Target, a TusA family sulfurtransferase from Sulfolobales: MPQTFTLDLRGKSCDEFMVEISKVLVAMKPGDVLSLTADSDRILCTHQLLKNAPRYLFKGDVVGDHAEITIRRIR

Starting binder, a 120-residue nanobody (VHH): EVQLLESGGGEVQPGGSLRLSCAASGFNFRYYLMSWYRQAPGKQREWVSVIELLGDTKYAESVKGRFTISRDNAKNTLYLQMSSLRAEDTAVYYCAKNENSNPEYPPDYWGQGTLVTVKP

The site on the target comprised a helical face (S40, D41, I43, L44, H47, Q48, K51), strand residues L57 to V62 and R72, and loop residue I74. Numbering is sequential along each chain, without an antibody scheme. All structures and binding outcomes were computed, and none was measured. The starting binder, which could not be placed reliably on the target, was the first parent, meaning the best design so far.

L53T+Y105V yielded a binder predicted to grip the target about as firmly as the parent. It put a small polar side chain in CDR2 and removed an aromatic ring from CDR3. Neither design had a dependable pose from which to read contacts, and the parent was kept.

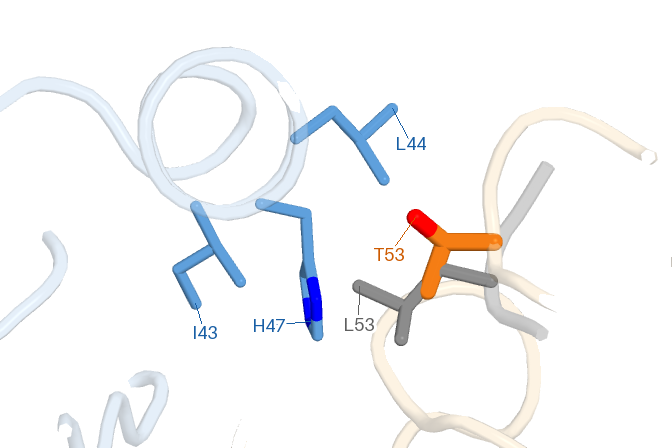
L53T beside target I43, L44 and H47, with the old side chain gray, the new one orange and target residues blue. These views use one predicted model apiece and draw its polar contacts as dashes; the text counts only contacts that most of the models share.

The L54D mutant was predicted to bind more tightly than the parent. The binder now took a defined pose, with D54 in CDR2 lying against target H47 and forming a salt bridge with target K51. A carboxylate probably suited this polar, basic end of the helix better than leucine. L54D was carried forward.

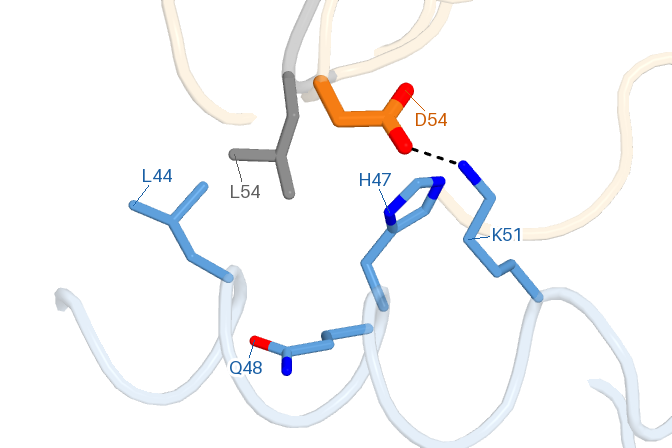
L54D beside target L44, H47, Q48 and K51.

Under R30Y+N100L, the predicted affinity fell. In the parent, R30 in CDR1 only grazed target L44, while N100 in CDR3 rested on target F58 and hydrogen-bonded to the backbone of target G60. A leucine side chain cannot make that bond, which may be why the pose became uncertain, although R30Y could also have contributed. Both were dropped.

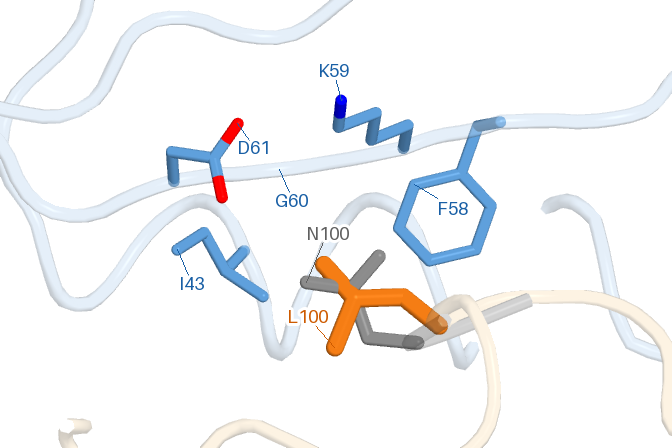
N100L near target I43 and F58 to D61.

According to the prediction, L53M+D54Y+S101I+N102I made the binder worse at holding the target. L53 had packed against target L44 and H47, D54 had paired with target K51, S101 had hydrogen-bonded to the backbone of target F58, and N102 had touched target L57. The mutant had no reliable pose, plausibly because bulky side chains replaced the charge and the backbone-bonding hydroxyl. The parent stayed.

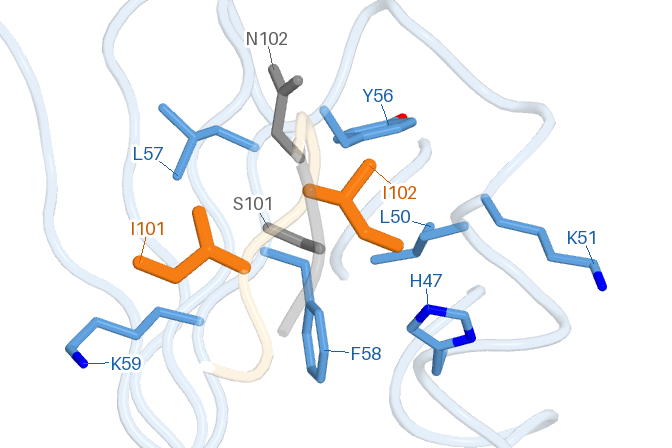
S101I+N102I near target H47, L50, K51 and Y56 to K59.

Y32I+E99D+N100D+S101G gave a binder expected to grip far less firmly than the parent. Y32 had hydrogen-bonded to target D61, E99 had formed a salt bridge with target K59, and N100 and S101 had bonded to the strand's backbone. Altering all these strand contacts together probably cost the binder its defined pose, and the set was discarded.

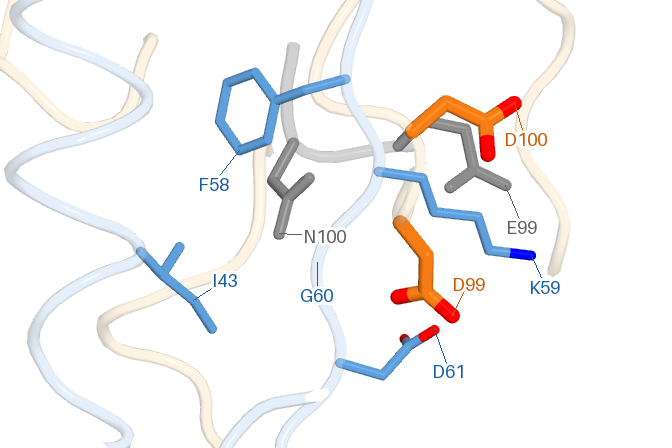
E99D+N100D near target I43 and F58 to D61, with mutant and parent overlaid.

The N100Y+S101D mutant was predicted to bind far more tightly than the parent, and replaced it. Y100 gave up the asparagine's bond to target G60 and lay against target L57 and K59, whose aliphatic carbons can support a ring. D101 packed against target H47 and F58, hydrogen-bonded to that histidine, and bonded backbone to backbone with F58, linking helix and strand. Elsewhere, Y32 gained a hydrogen bond to the backbone of target G60, and D54 gained one to target H47. The two mutations' contributions could not be separated.

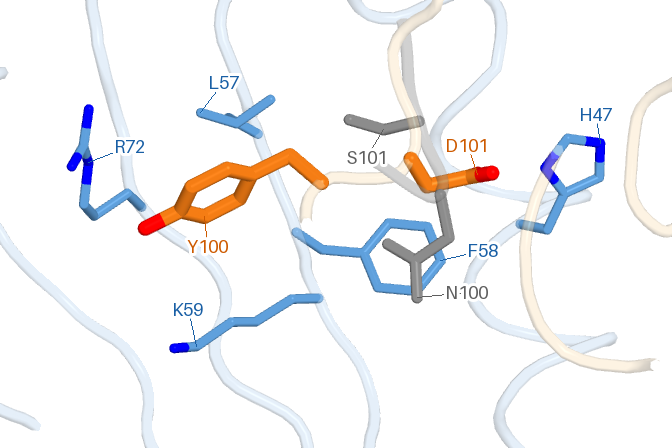
N100Y+S101D near target H47, L57, F58, K59 and R72, with mutant and parent overlaid.

Under Y100W, the computed affinity hardly moved. The larger ring kept the contacts with target L57 and K59 and also reached target F58, T70 and R72. Tyrosine apparently already supplied the useful packing, and Y100 was retained.

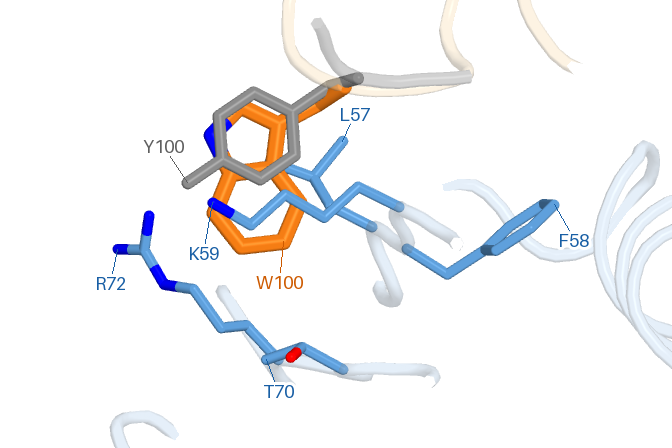
Y100W beside target L57, F58, K59, T70 and R72.

In the prediction, Y31L+E52Y+P103Y made the binder better at holding the target, and all three were kept. Y31 had touched target D41, I43, L44 and V62, whereas the smaller L31 sat against target I43, D61 and V62. Y52 met target H47 as the glutamate had, perhaps offering the imidazole a better surface. Position 103 made no lasting contact before or after. Binder N28 and Y32 shifted toward target D61, giving up contacts with target V62 and G60 respectively. No single mutation could be credited.

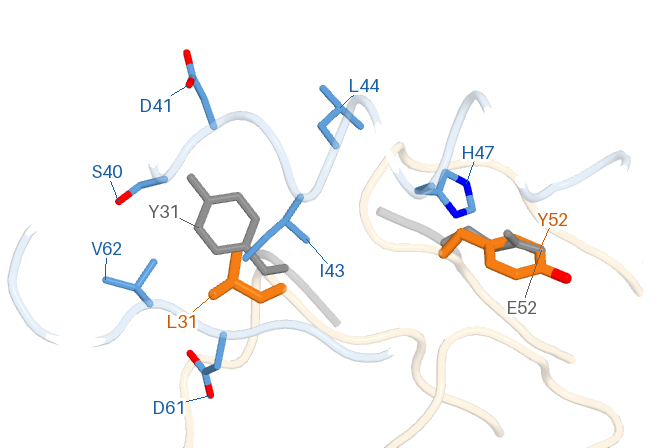
Y31L+E52Y near target S40, D41, I43, L44, H47, D61 and V62.

D54Y yielded a binder predicted to grip far less firmly than the parent. D54 had been hydrogen-bonded to target H47 and Q48 and salt-bridged to target K51, and with tyrosine the binder could no longer be placed reliably. This single mutation suggested that the spot called for a compact acid, in keeping with the earlier gain over leucine. D54 stayed.

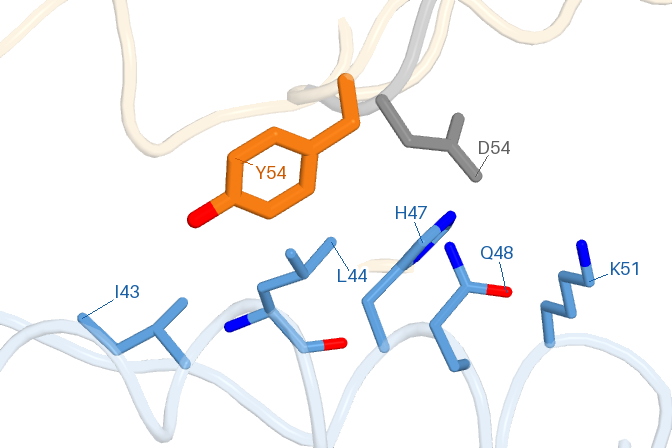
D54Y beside target I43, L44, H47, Q48 and K51.

The N98L mutant was computed to bind far less tightly than the parent and was set aside. Neither side chain at this CDR3 position stayed in touch with the target, so the effect was presumably indirect. N28 lost its hydrogen bond to target D61 and L31 came away from target I43 and D61, although R30 gained a salt bridge with target D41.

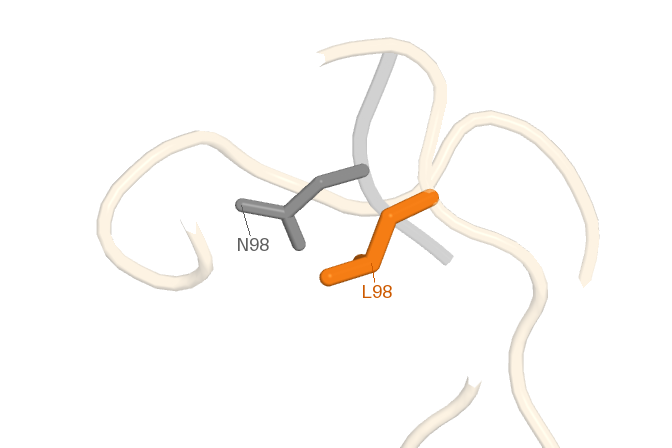
N98L, with no target residue close enough to be drawn.

Under N102D, the predicted affinity stayed about level. The amide and the similarly shaped acid both rested on target L57, and the added charge found no partner. The parent was unchanged.

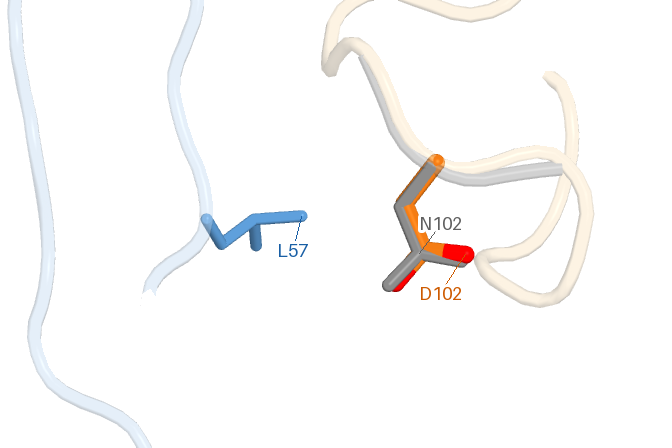
N102D beside target L57.

According to the prediction, Y32S+D56W made the binder far worse at holding the target. S32 lost the tyrosine's packing and hydrogen bond with target D61. In CDR2, W56 still touched target K51 but could not reproduce the aspartate's salt bridge. N28 and L31 also lost contact with target D61, and D101 stopped packing against target H47. Either mutation could have driven the loss, and neither was kept.

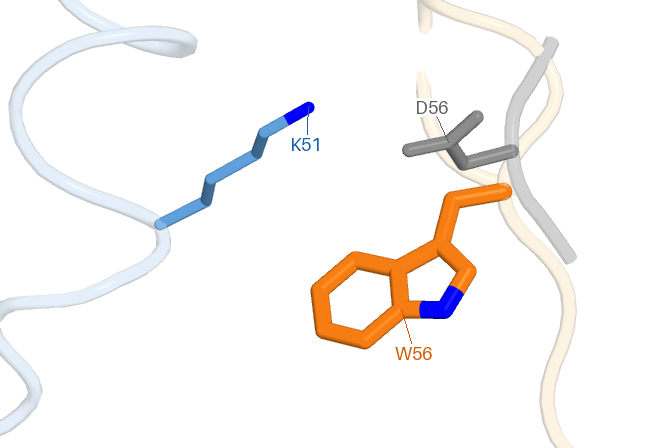
D56W beside target K51.

N28S+L33A+N98L+N102D gave a binder expected to grip more firmly, and it became the parent. S28 lost the asparagine's bond to target D61 and only brushed target V62. Positions 33 and 98 made no persistent target contact, and D102 remained on target L57. CDR1 rearranged: L31 and Y32 left target D61, L31 reached target S40, Y32 regained the backbone of target G60, and R30 paired with target D41.

That salt bridge had also appeared with N98L alone, so it could not by itself explain the gain. Since N98L had been very harmful alone and N102D neutral, the smaller residues at 28 or 33 may have helped the loops accommodate L98, but the contacts did not settle this.

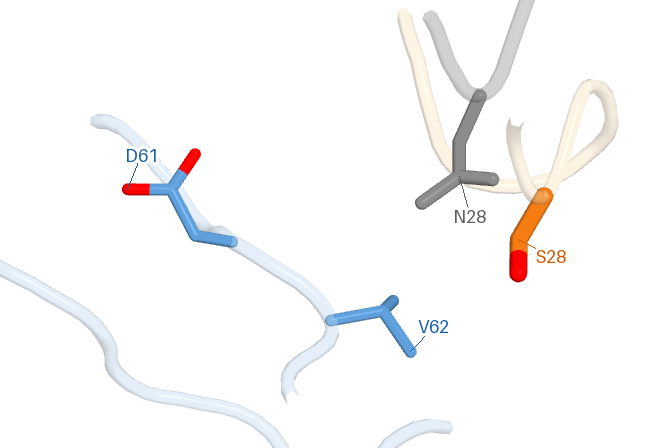
N28S beside target D61 and V62.

The Y32I+Y52E+Y100R+D101Q mutant was predicted to bind far less tightly than the parent and was dropped. Y32 had bonded to the backbone of target G60 and V62, and Y52 had covered target H47. Y100 had spanned target L57 to K59 and hydrogen-bonded to target R72, while D101 had linked target H47 and F58. No dependable pose remained. Loss of the rings was a plausible cause, as was placing arginine beside the target's positive K59 and R72.

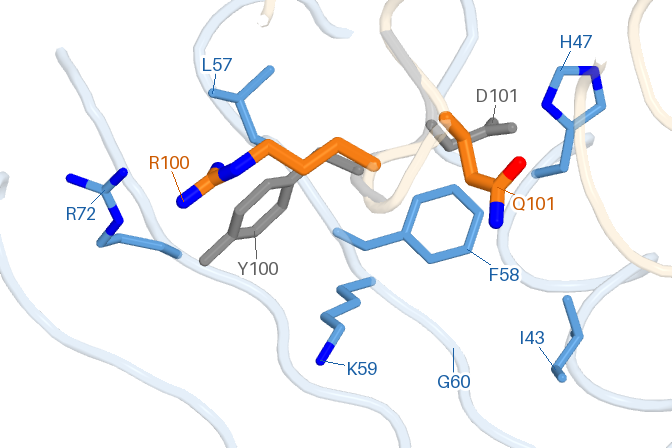
Y100R+D101Q near target I43, H47, L57 to G60 and R72.

Under S28D+D54V+Y100F+D101S, the modelled affinity fell sharply and the pose became uncertain. S28 had been peripheral, but valine could not replace the polar bonds from D54 to target H47, Q48 and K51. F100 lacked the hydroxyl that probably bonded to target R72, and S101 removed the acid next to target H47. These losses may have added up, and the parent was kept.

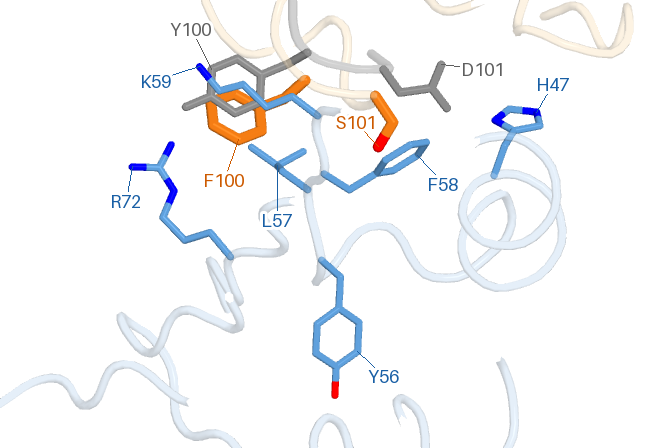
Y100F+D101S near target H47, Y56 to K59 and R72.

In the prediction, L31S+D56Y+E99S+D102N made the binder worse at holding the target. S31 only skimmed target I43 and V62, where leucine had packed against target S40 and I43. The salt bridges from D56 to target K51, E99 to target K59 and R30 to target D41 disappeared, while N102 stayed on target L57. Lost charge pairing and thinner packing were the likely causes, apparently not offset by new contacts from S28 to target V62 and Y32 to target D61. The mutant was not adopted.

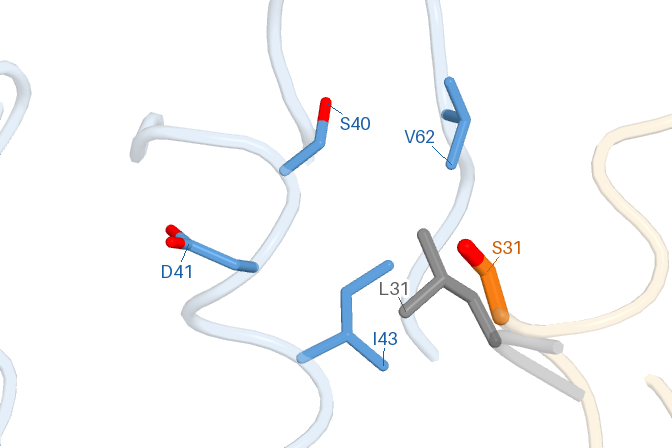
L31S beside target S40, D41, I43 and V62.

The best design overall carried N28S+Y31L+L33A+E52Y+L54D+N98L+N100Y+S101D+N102D+P103Y. It had a confidently modelled interface and was predicted to bind far better than the starting nanobody.

Final sequence: EVQLLESGGGEVQPGGSLRLSCAASGFSFRLYAMSWYRQAPGKQREWVSVIYLDGDTKYAESVKGRFTISRDNAKNTLYLQMSSLRAEDTAVYYCAKLEYDDYEYPPDYWGQGTLVTVKP

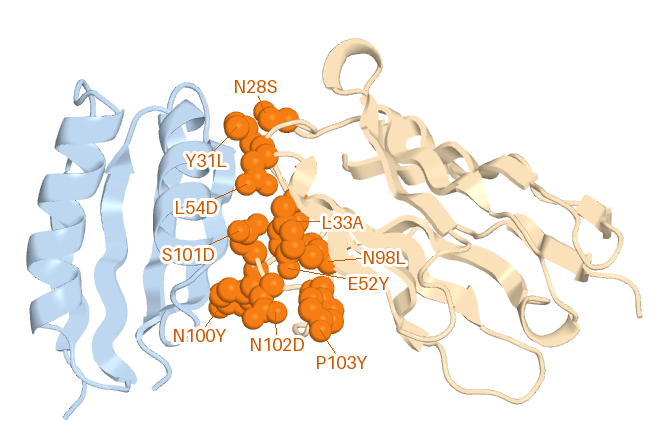
The whole final complex, with the target pale blue, the binder pale orange and side chains that differ from the start as orange spheres.

The predictions favored a binder that held the target's helix and strand together. On the helix, the clearest preference was for a short acid at binder position 54, facing target H47, Q48 and K51. Around it, with support only from combined mutations, D56 paired with target K51, Y52 lay on target H47, leucines at 31 and 53 covered the target's I43 and L44 patch, and R30 reached target D41. On the strand, the favored arrangement had tyrosine or tryptophan at 100 over target L57 and K59, E99 paired with that lysine, Y32 bonded to the backbone, and D101 bridging target F58 and H47. Position 102 accepted asparagine or aspartate.

The predictions argued against hydrophobic or bulky residues at 54, and against combinations that removed Y32 or the acids at 56, 99 and 101. Leucine at 98 was favored only alongside other mutations, so even positions that did not touch the target had to be judged in context.